Tuning a nanobody against a DUF3224 domain

The chemical problem at this site is how to cover a surface built mostly from beta strands, where aromatic and aliphatic side chains lie among charged groups and exposed backbone. A binder has to bury the greasy parts without stranding polar groups away from water. The target is a DUF3224 domain-containing protein from Pseudonocardiaceae, and the binder is a nanobody (VHH).

Target sequence: MRASGTFTVDAWEPETPYDQRDGVDLGHTTLRKTFAGDMTATSEVHMTSVVVPATQSAAYVAIERVEGTLAGRGGSFVLQHSATADSSGQSLLVTVVPDTGTGELTGLVGSLLITKDGDQHTWSLDYTLG

Starting nanobody: EVQLVESGGGLVQAGGSLRLFCAASGFTVSDYDMSWLRQAPGKRREWVALIYTSGSTYYADSVKDRFTISRDNAKNTVSLQMNSLKPEDTAIYFCARSLGGKDNRIYFPIIYWGQGTQVTVSS

Structure prediction before any mutation:
């Protein structure tokens, strides 16, 4: 099954880096999102990141709880993010954490594609209900 | 080397205006999403204003219609015009840049920060 739409970042709350040594910054950021399209939902993201400013290299991991409706099915689920960027390119993996679906989303598994095109954030979810 | 240097802060009476500037080096400001954030004493940093690579702007509700973000590509600067200032606008203001450029299709959070400039609004 496939669902798609857009989201907005409604809050972006970075903390002062918790470790800054040897040109490597470690930080934490909270984000809140609103999803639209085939999913009407909100989420809160807790992101932990590494930045190397001198080379513009970075990575983050995040946990995101999503609450709302997906294709008319009500519930919640958790996404995990793993991302890197360096001189060779960028990668991002976002997946549904198994067994985190609740309500009508019980058994949800899948992967999420997130892209940015100008000022528009888009998402596409390839999923099954178990 | 990426650097962001804020200036233009100071003491101003409520109802007054200030213009903040962010001088960027090591990159071209029009190639990145650029932001202003602020941090009041004892509070978390909050986002204030954003200018996308497209030139579209977005503002926090608390400053909408009072603050204007803009960029000057010839000087490679971003500015924040702050009008109708209130005591609750008192904070250190930071300029910030996104990690990826205008062709980045993967969303990455903002990672580069300036040192900030103090704005104090007296009643």
């Amino acid at each position: 099954m496939r669902a798609s739409g857009t989201f907005t970042v409604d809050a972006w709350e970075p903390e002062t880096p918790y470790d800054q040594r040897d040109g490597v910054d470690l930080g934490h950021t909270t984000l809140r999102k609103t999803f639209a399209g085939d999913m009407t939902a909100t989420s809160e993201v807790h992101m932990t990141s590494v930045v190397v400013p001198a080379t513009q290299s970075a990575a983050y991991v995040a946990i995101e709880r999503v609450e709302g409706t997906l294709a008319g099915r009500g519930g919640s689920f958790v996404l995990q993010h793993s991302a890197t960027a360096d001189s060779s390119g960028q990668s991002l993996l976002v997946t549904v954490v198994p067994d985190t679906g609740t309500g009508e989303l019980t058994g949800l598994v899948g992967s999420l594609l997130i892209t940015k095109d100008g000022d528009q954030h888009t998402w596409s979810l390839d999923y099954t209900l178990g | 080397e990426v650097q962001l240097v804020e200036s233009g802060g100071g003491l101003v009476q409520a109802g007054g205006s200030l213009r903040l500037f962010c001088a960027a080096s090591g990159f071209t400001v029009s190639d990145y999403d650029m932001s202003w954030l602020r941090q009041a004493p004892g509070k978390r940093r909050e986002w204030v204003a954003l200018i996308y690579t497209s030139g579209s702007t977005y503002y926090a509700d608390s400053v909408k219609d009072r603050f204007t973000i803009s960029r000057d590509n010839a000087k490679n600067t971003v500015s924040l015009q702050m009008n109708s200032l209130k005591p609750e606008d008192t904070a250190i203001y930071f300029c910030a840049r996104s990690l990826g450029g205008k062709d980045n299709r993967i969303y990455f959070p903002i990672i580069y920060w300036g040192q900030g400039t103090q704005v104090t609004v007296s009643s």

All structures and binding effects here are predicted, not measured. Each step is compared with the parent sequence, meaning the best design up to that point. Residues belong to the binder unless I mark them as the target's, and numbering runs sequentially along each chain, without an antibody scheme.

1. Tyr58 in CDR2 and Arg105 in CDR3 both go to Lys. Tyr58 has no stable contact, while Arg105 hydrogen bonds backbone to backbone with target Lys116. The mutant's predicted binding is enhanced, and both mutations carry forward. Lys105 keeps that bond, and Lys58 adds one to the backbone of target Val9. The new bond plausibly helps, though neither mutation is tested alone.

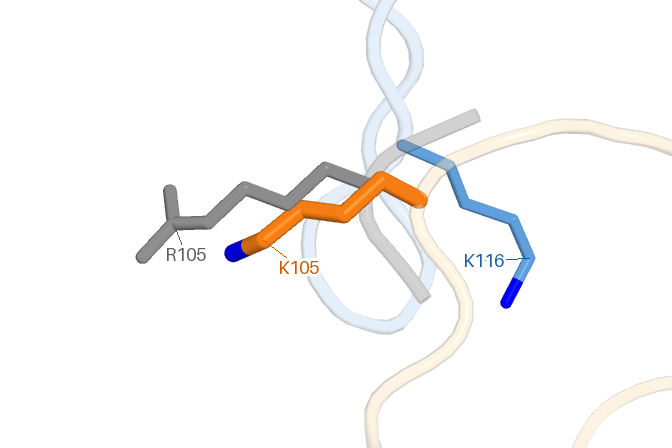
Arg105 to Lys beside target Lys116, with the old side chain gray, the new one orange and the target blue. Each close-up shows one of several predicted models, with close polar atoms joined by dashes; the text counts only contacts that most of the models share.

2. Tyr52 to Phe alters a CDR2 ring resting against target Asp119. Computationally, this binder performs comparably to the parent sequence, which stays. Phe rests on the same residue, suggesting that the hydroxyl adds little.

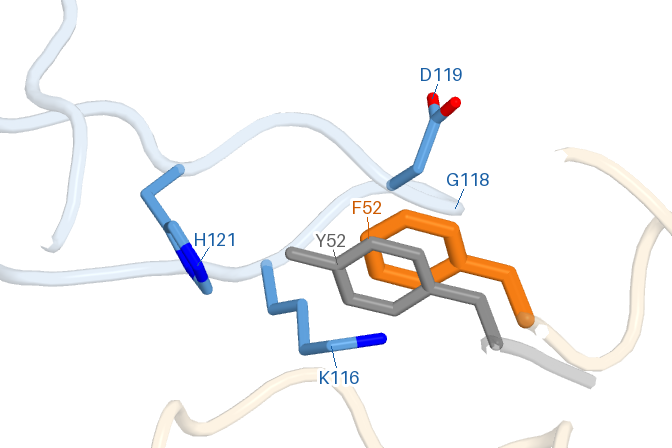
Tyr52 to Phe near target Lys116, Gly118, Asp119 and His121.

3. Asp33 to Asn in CDR1 comes with Leu99 to Pro in CDR3. Asp33 forms a salt bridge with target Lys116, and Leu99 touches target Ala58. Predicted affinity decreases sharply relative to the parent sequence. The variant cannot be placed reliably, so its contacts are unknown. Losing the charge, constraining the loop with proline, or both could be responsible.

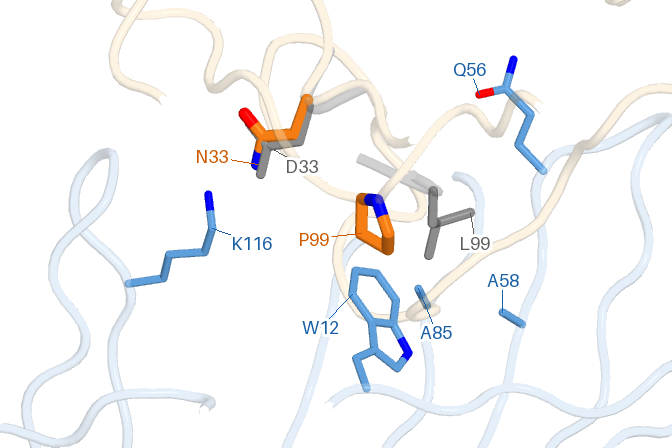
Asp33 to Asn and Leu99 to Pro, overlaid on the parent's pose, near target Gln56, Ala58 and Lys116.

4. Tyr52 to Asn is paired with Tyr112 to Ala in CDR3. Tyr52 leans on target Asp119, while Tyr112 lies against target Pro53 and hydrogen bonds to its backbone. Modelled binding comes out weaker than for the parent sequence. Asn52 hydrogen bonds to target Asp119, Ala112 has no lasting contact, and framework Trp47 loses its backbone bond to target Trp12. Removing either ring could account for the cost.

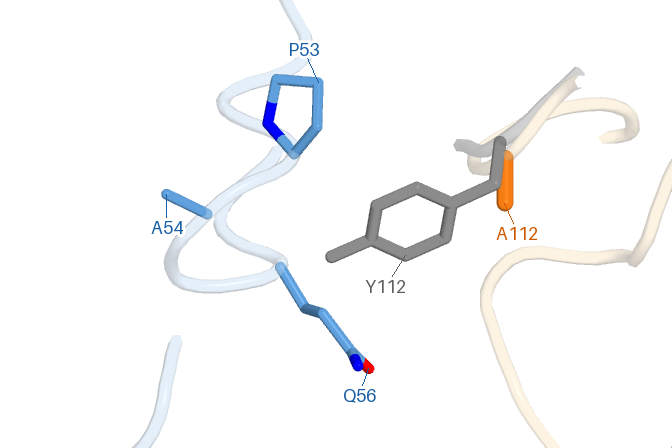
Tyr112 to Ala near target Pro53, Ala54 and Gln56.

5. Leu99 to Ile and Ile111 to Asp both fall in CDR3. Leu99 touches target Ala58, and Ile111 has no consistent partner in this parent. The mutant's predicted binding is diminished. Ile99 meets target Gln56 and Ala58, but Asp111 only grazes target Val51, Pro53 and Gln56. An unpaired charge near nonpolar groups is one possible explanation.

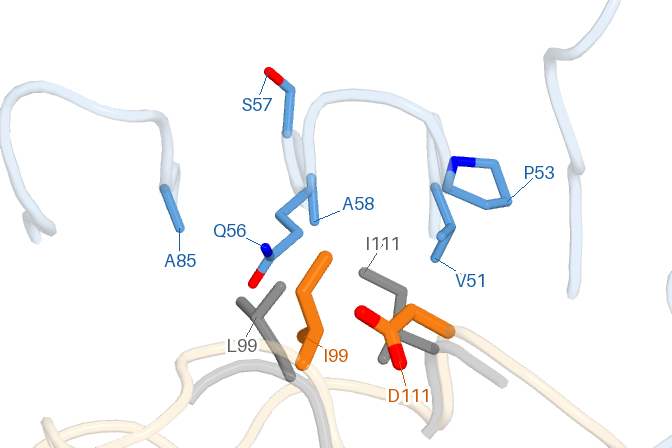
Leu99 to Ile and Ile111 to Asp near target Val51, Pro53, Gln56 and Ala58.

6. Tyr112 to Val replaces the side chain that packs against and hydrogen bonds to target Pro53. In the calculation, it binds comparably to the parent sequence, which is retained. Val112 makes no persistent contact, while binder Val2 settles against target Gln56. The tyrosine therefore seems dispensable, hinting that step 4 suffers from Asn52 or from alanine's small size.

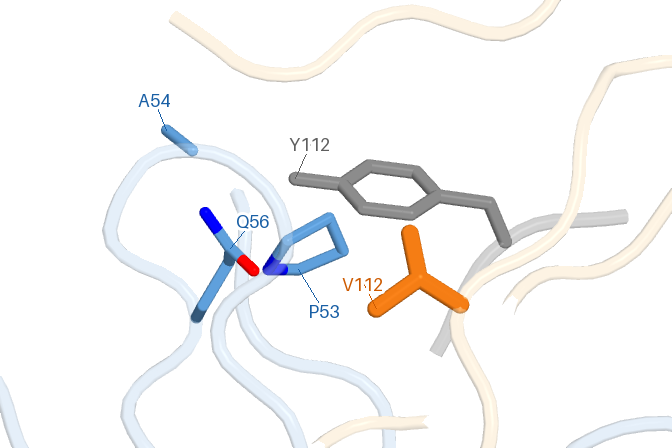
Tyr112 to Val near target Pro53, Ala54 and Gln56.

7. Tyr32 to Arg in CDR1 accompanies Ile111 to Asn. Tyr32 just brushes target Gln56, and Ile111 still lacks a regular partner. Against the parent sequence, expected affinity decreases. Arg32 finds no stable contact, and Asn111 lies against target Trp12. These contacts do not explain the loss.

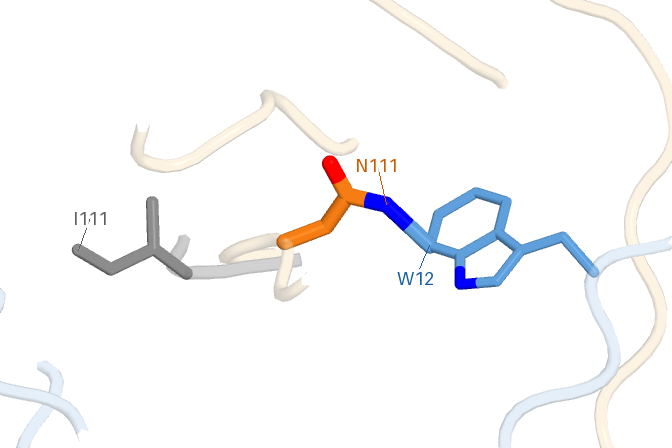
Ile111 to Asn beside target Trp12, with the parent overlaid on the variant's pose.

8. Ser54 to Tyr in CDR2 comes with Asn104 to Ser in CDR3. Ser54 has no lasting contact, and Asn104 hydrogen bonds to target Gln90. Predicted binding comes out stronger, and both mutations join the parent sequence. Ser104 keeps the bond, Tyr54 covers target Gly118 and Asp119, and binder residues 54 to 56 gain backbone hydrogen bonds to that aspartate. The ring may seat CDR2 against this target loop, although Ser104 could also contribute.

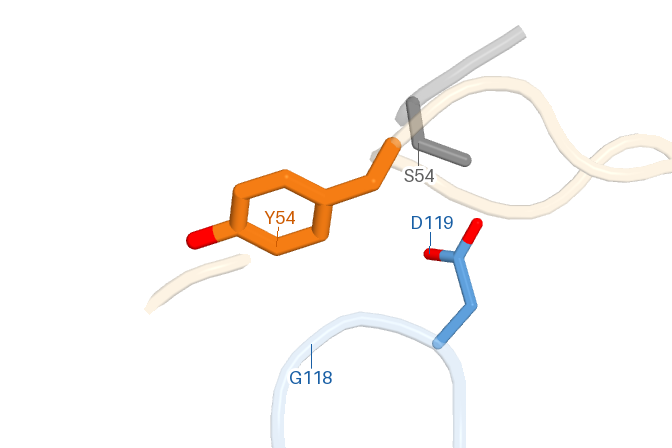
Ser54 to Tyr beside target Gly118 and Asp119.

9. Lys105 to Met changes a residue that rests on target Thr115 and pairs backbones with target Lys116. The mutant's computed binding is diminished. Met105 only skims that strand and target Gln90, and the backbone bond is gone. Since Arg and Lys both support the pairing, a long, positively charged side chain may help position this stretch of CDR3.

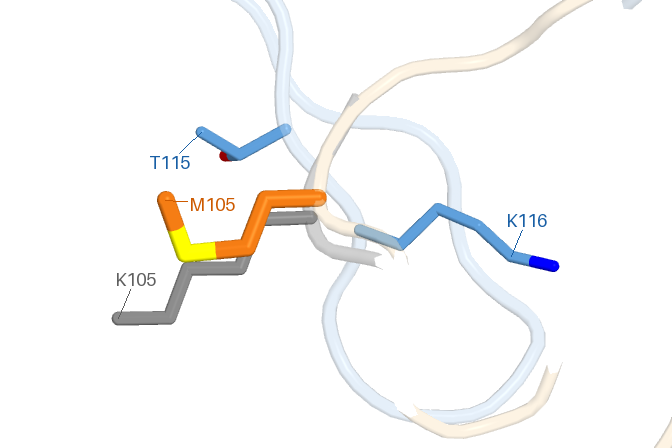
Lys105 to Met beside target Thr115 and Lys116.

10. Tyr54 to His swaps the ring covering target Gly118 and Asp119. Computationally, this binder compares unfavorably with the parent sequence. His54 hardly reaches either residue, and the backbone bonds from binder residues 54 to 56 disappear. The smaller, more polar ring apparently cannot hold CDR2 in place.

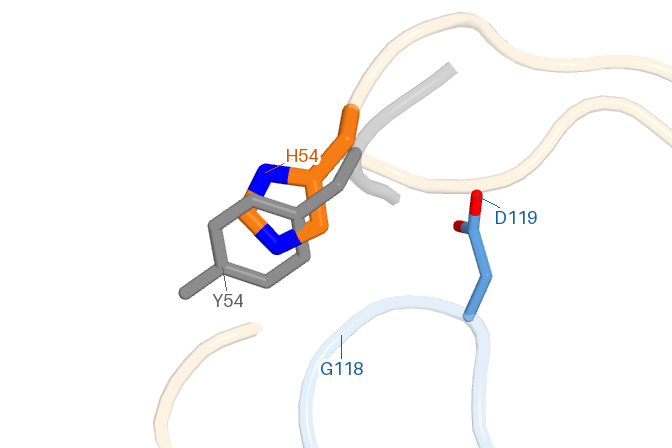
Tyr54 to His beside target Gly118 and Asp119.

11. Gly100 to Leu adds a side chain at a CDR3 position with no stable contact. Predicted affinity increases, and Leu100 enters the parent sequence. It lies against target Gln90, which Ser104 and Phe108 release. Elsewhere, framework Arg45 hydrogen bonds to the backbone of target Pro14, Trp47 reaches target Asp10, and Tyr107 reaches target Lys33. Leucine probably fills spare space, and it may also make the loop less floppy.

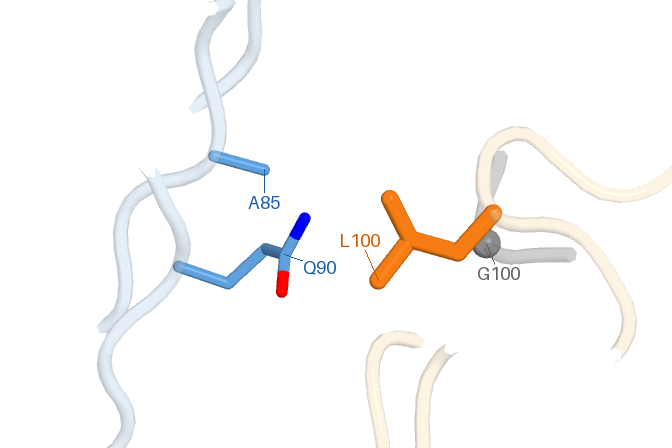
Gly100 to Leu near target Ala85 and Gln90.

12. Phe108 to Thr is combined with Ile111 to Tyr, both in CDR3. Phe108 sits on target Ala58, Ala59, Tyr60, Ala83, Thr84 and Ala85, and Ile111 now touches target Trp12. Modelled binding comes out far weaker than for the parent sequence. Thr108 retains only target Tyr60, whereas Tyr111 still meets target Trp12. Uncovering the alanine-rich patch is the likelier cause, since its short side chains leave room for a large ring, but Tyr111 may share the blame.

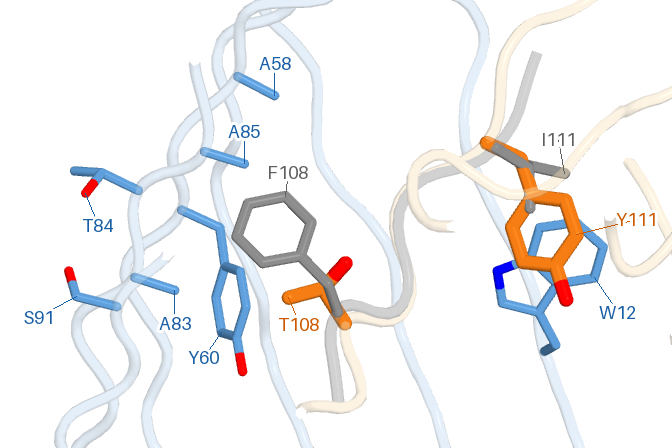
Phe108 to Thr and Ile111 to Tyr near target Trp12, Ala58, Tyr60, Ala83 and Ala85.

13. Ser56 to Asn in CDR2 comes with Pro109 to Gly in CDR3. Ser56 touches and hydrogen bonds to target Asp119, while Pro109 nestles against target Leu31, Met47 and Tyr60. The mutant's predicted binding is greatly diminished. Asn56 preserves the serine's contacts, but Gly109 merely brushes target Trp12. That points toward lost hydrophobic packing and a looser loop, without isolating either mutation.

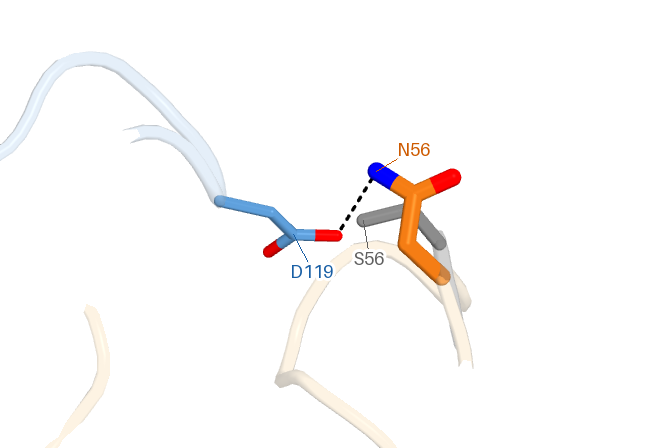
Ser56 to Asn beside target Asp119.

14. Pro109 to Ala changes only the residue lying on target Leu31, Met47 and Tyr60. In the model, it binds less favorably than the parent sequence. Ala109 keeps target Leu31 and Met47 and gains a backbone hydrogen bond to target Trp12, but loses target Tyr60. The extra bond seemingly cannot replace the ring's fit and rigidity.

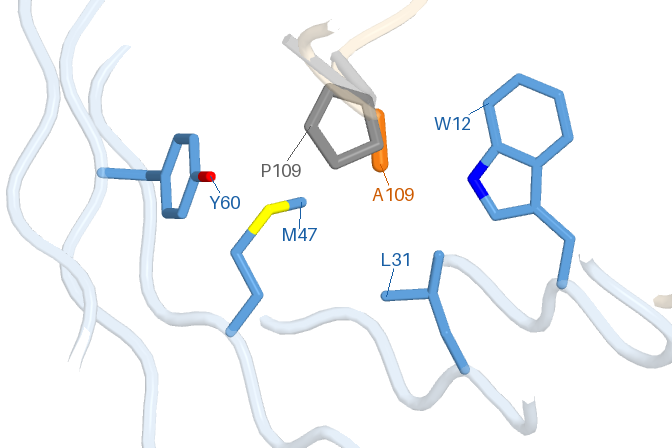
Pro109 to Ala among target Trp12, Leu31, Met47 and Tyr60.

15. Pro109 to Ile puts a larger, branched side chain against the same hydrophobic cluster. Computed affinity decreases relative to the parent sequence. Ile109 touches target Met47 and Tyr60 but misses target Leu31, and the binder shifts on the target. With both smaller and larger residues faring worse, proline's shape and backbone constraint probably matter more than greasiness alone.

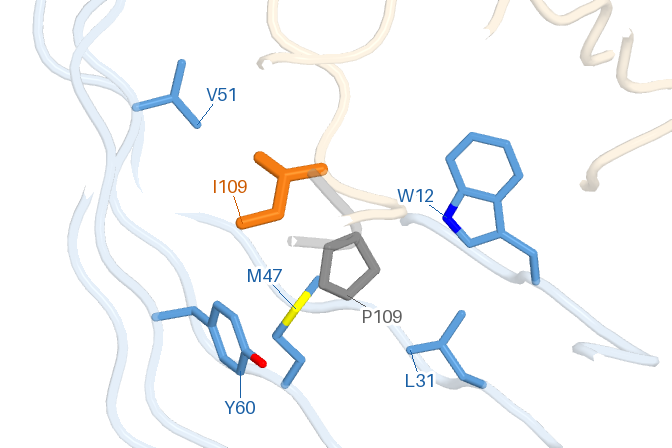
Pro109 to Ile among target Leu31, Met47, Val51 and Tyr60.

16. Tyr54 to Ser is paired with Ile110 to Leu in CDR3. Tyr54 covers target Gly118 and Asp119, and Ile110 touches target Met47 and Ala58. Predicted binding comes out weaker than for the parent sequence. Ser54 loses touch with the target, Gly55 loses its backbone bond to target Asp119, and Leu110 meets target Met47 and Ser49. This fits the role inferred for Tyr54 in step 10, leaving the effect of Leu110 unresolved.

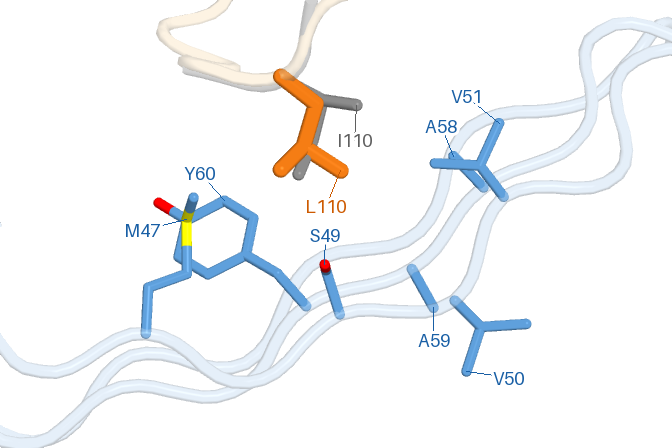
Ile110 to Leu near target Met47, Ser49, Ala58 and Tyr60.

17. Leu99 to Lys comes with Ile110 to Glu. Leu99 now only grazes target Gln56, Ala58 and Ala85, while Ile110 rests on target Met47 and Ala58. The mutant's expected binding is greatly diminished. Lys99 hydrogen bonds to the backbone of target Gln56, and Glu110 to target Ser49, but neither forms a salt bridge with the target. Those bonds probably fail to repay the cost of stripping water from charges on a largely nonpolar surface.

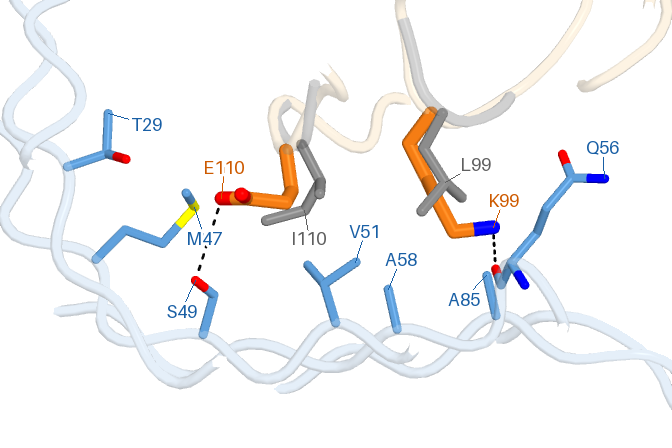
Leu99 to Lys and Ile110 to Glu near target Met47, Ser49, Gln56 and Ala58.

The best design in the series is the one from step 11, carrying Tyr54, Lys58, Leu100, Ser104 and Lys105. Its predicted binding is far better than that of the starting nanobody, and its interface is modelled with confidence.

Final nanobody: EVQLVESGGGLVQAGGSLRLFCAASGFTVSDYDMSWLRQAPGKRREWVALIYTYGSTKYADSVKDRFTISRDNAKNTVSLQMNSLKPEDTAIYFCARSLLGKDSKIYFPIIYWGQGTQVTVSS

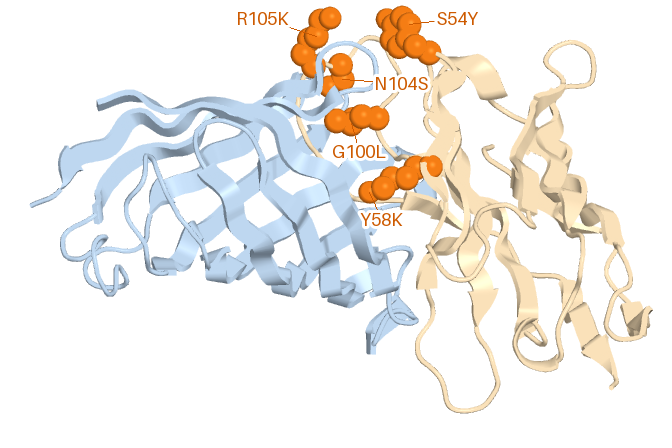
The final complex, with the target pale blue, the binder pale orange and side chains that differ from the start as orange spheres.

So what does this target want? The predictions favor a hydrophobic CDR3 lying across its strands, with a large ring at 108 over the alanine-rich patch, proline at 109 against target Leu31, Met47 and Tyr60, an aliphatic residue at 110 and leucine at 100. Ile106 and Tyr107 extend that surface, although neither is varied here.

Around this core, they favor Tyr54 and an aromatic residue at 52 beside target Asp119, and a basic residue at 105 pairing backbones with target Lys116. In the final model, Asp33 forms a salt bridge with that lysine, and Lys58 forms one with target Asp10. Position 112 is more forgiving and accepts valine. The predictions argue against replacing Pro109 or shrinking Tyr54 and, on the less direct evidence of paired mutations, against shrinking Phe108, neutralizing Asp33, placing proline at 99, or putting charges at 99, 110 or 111.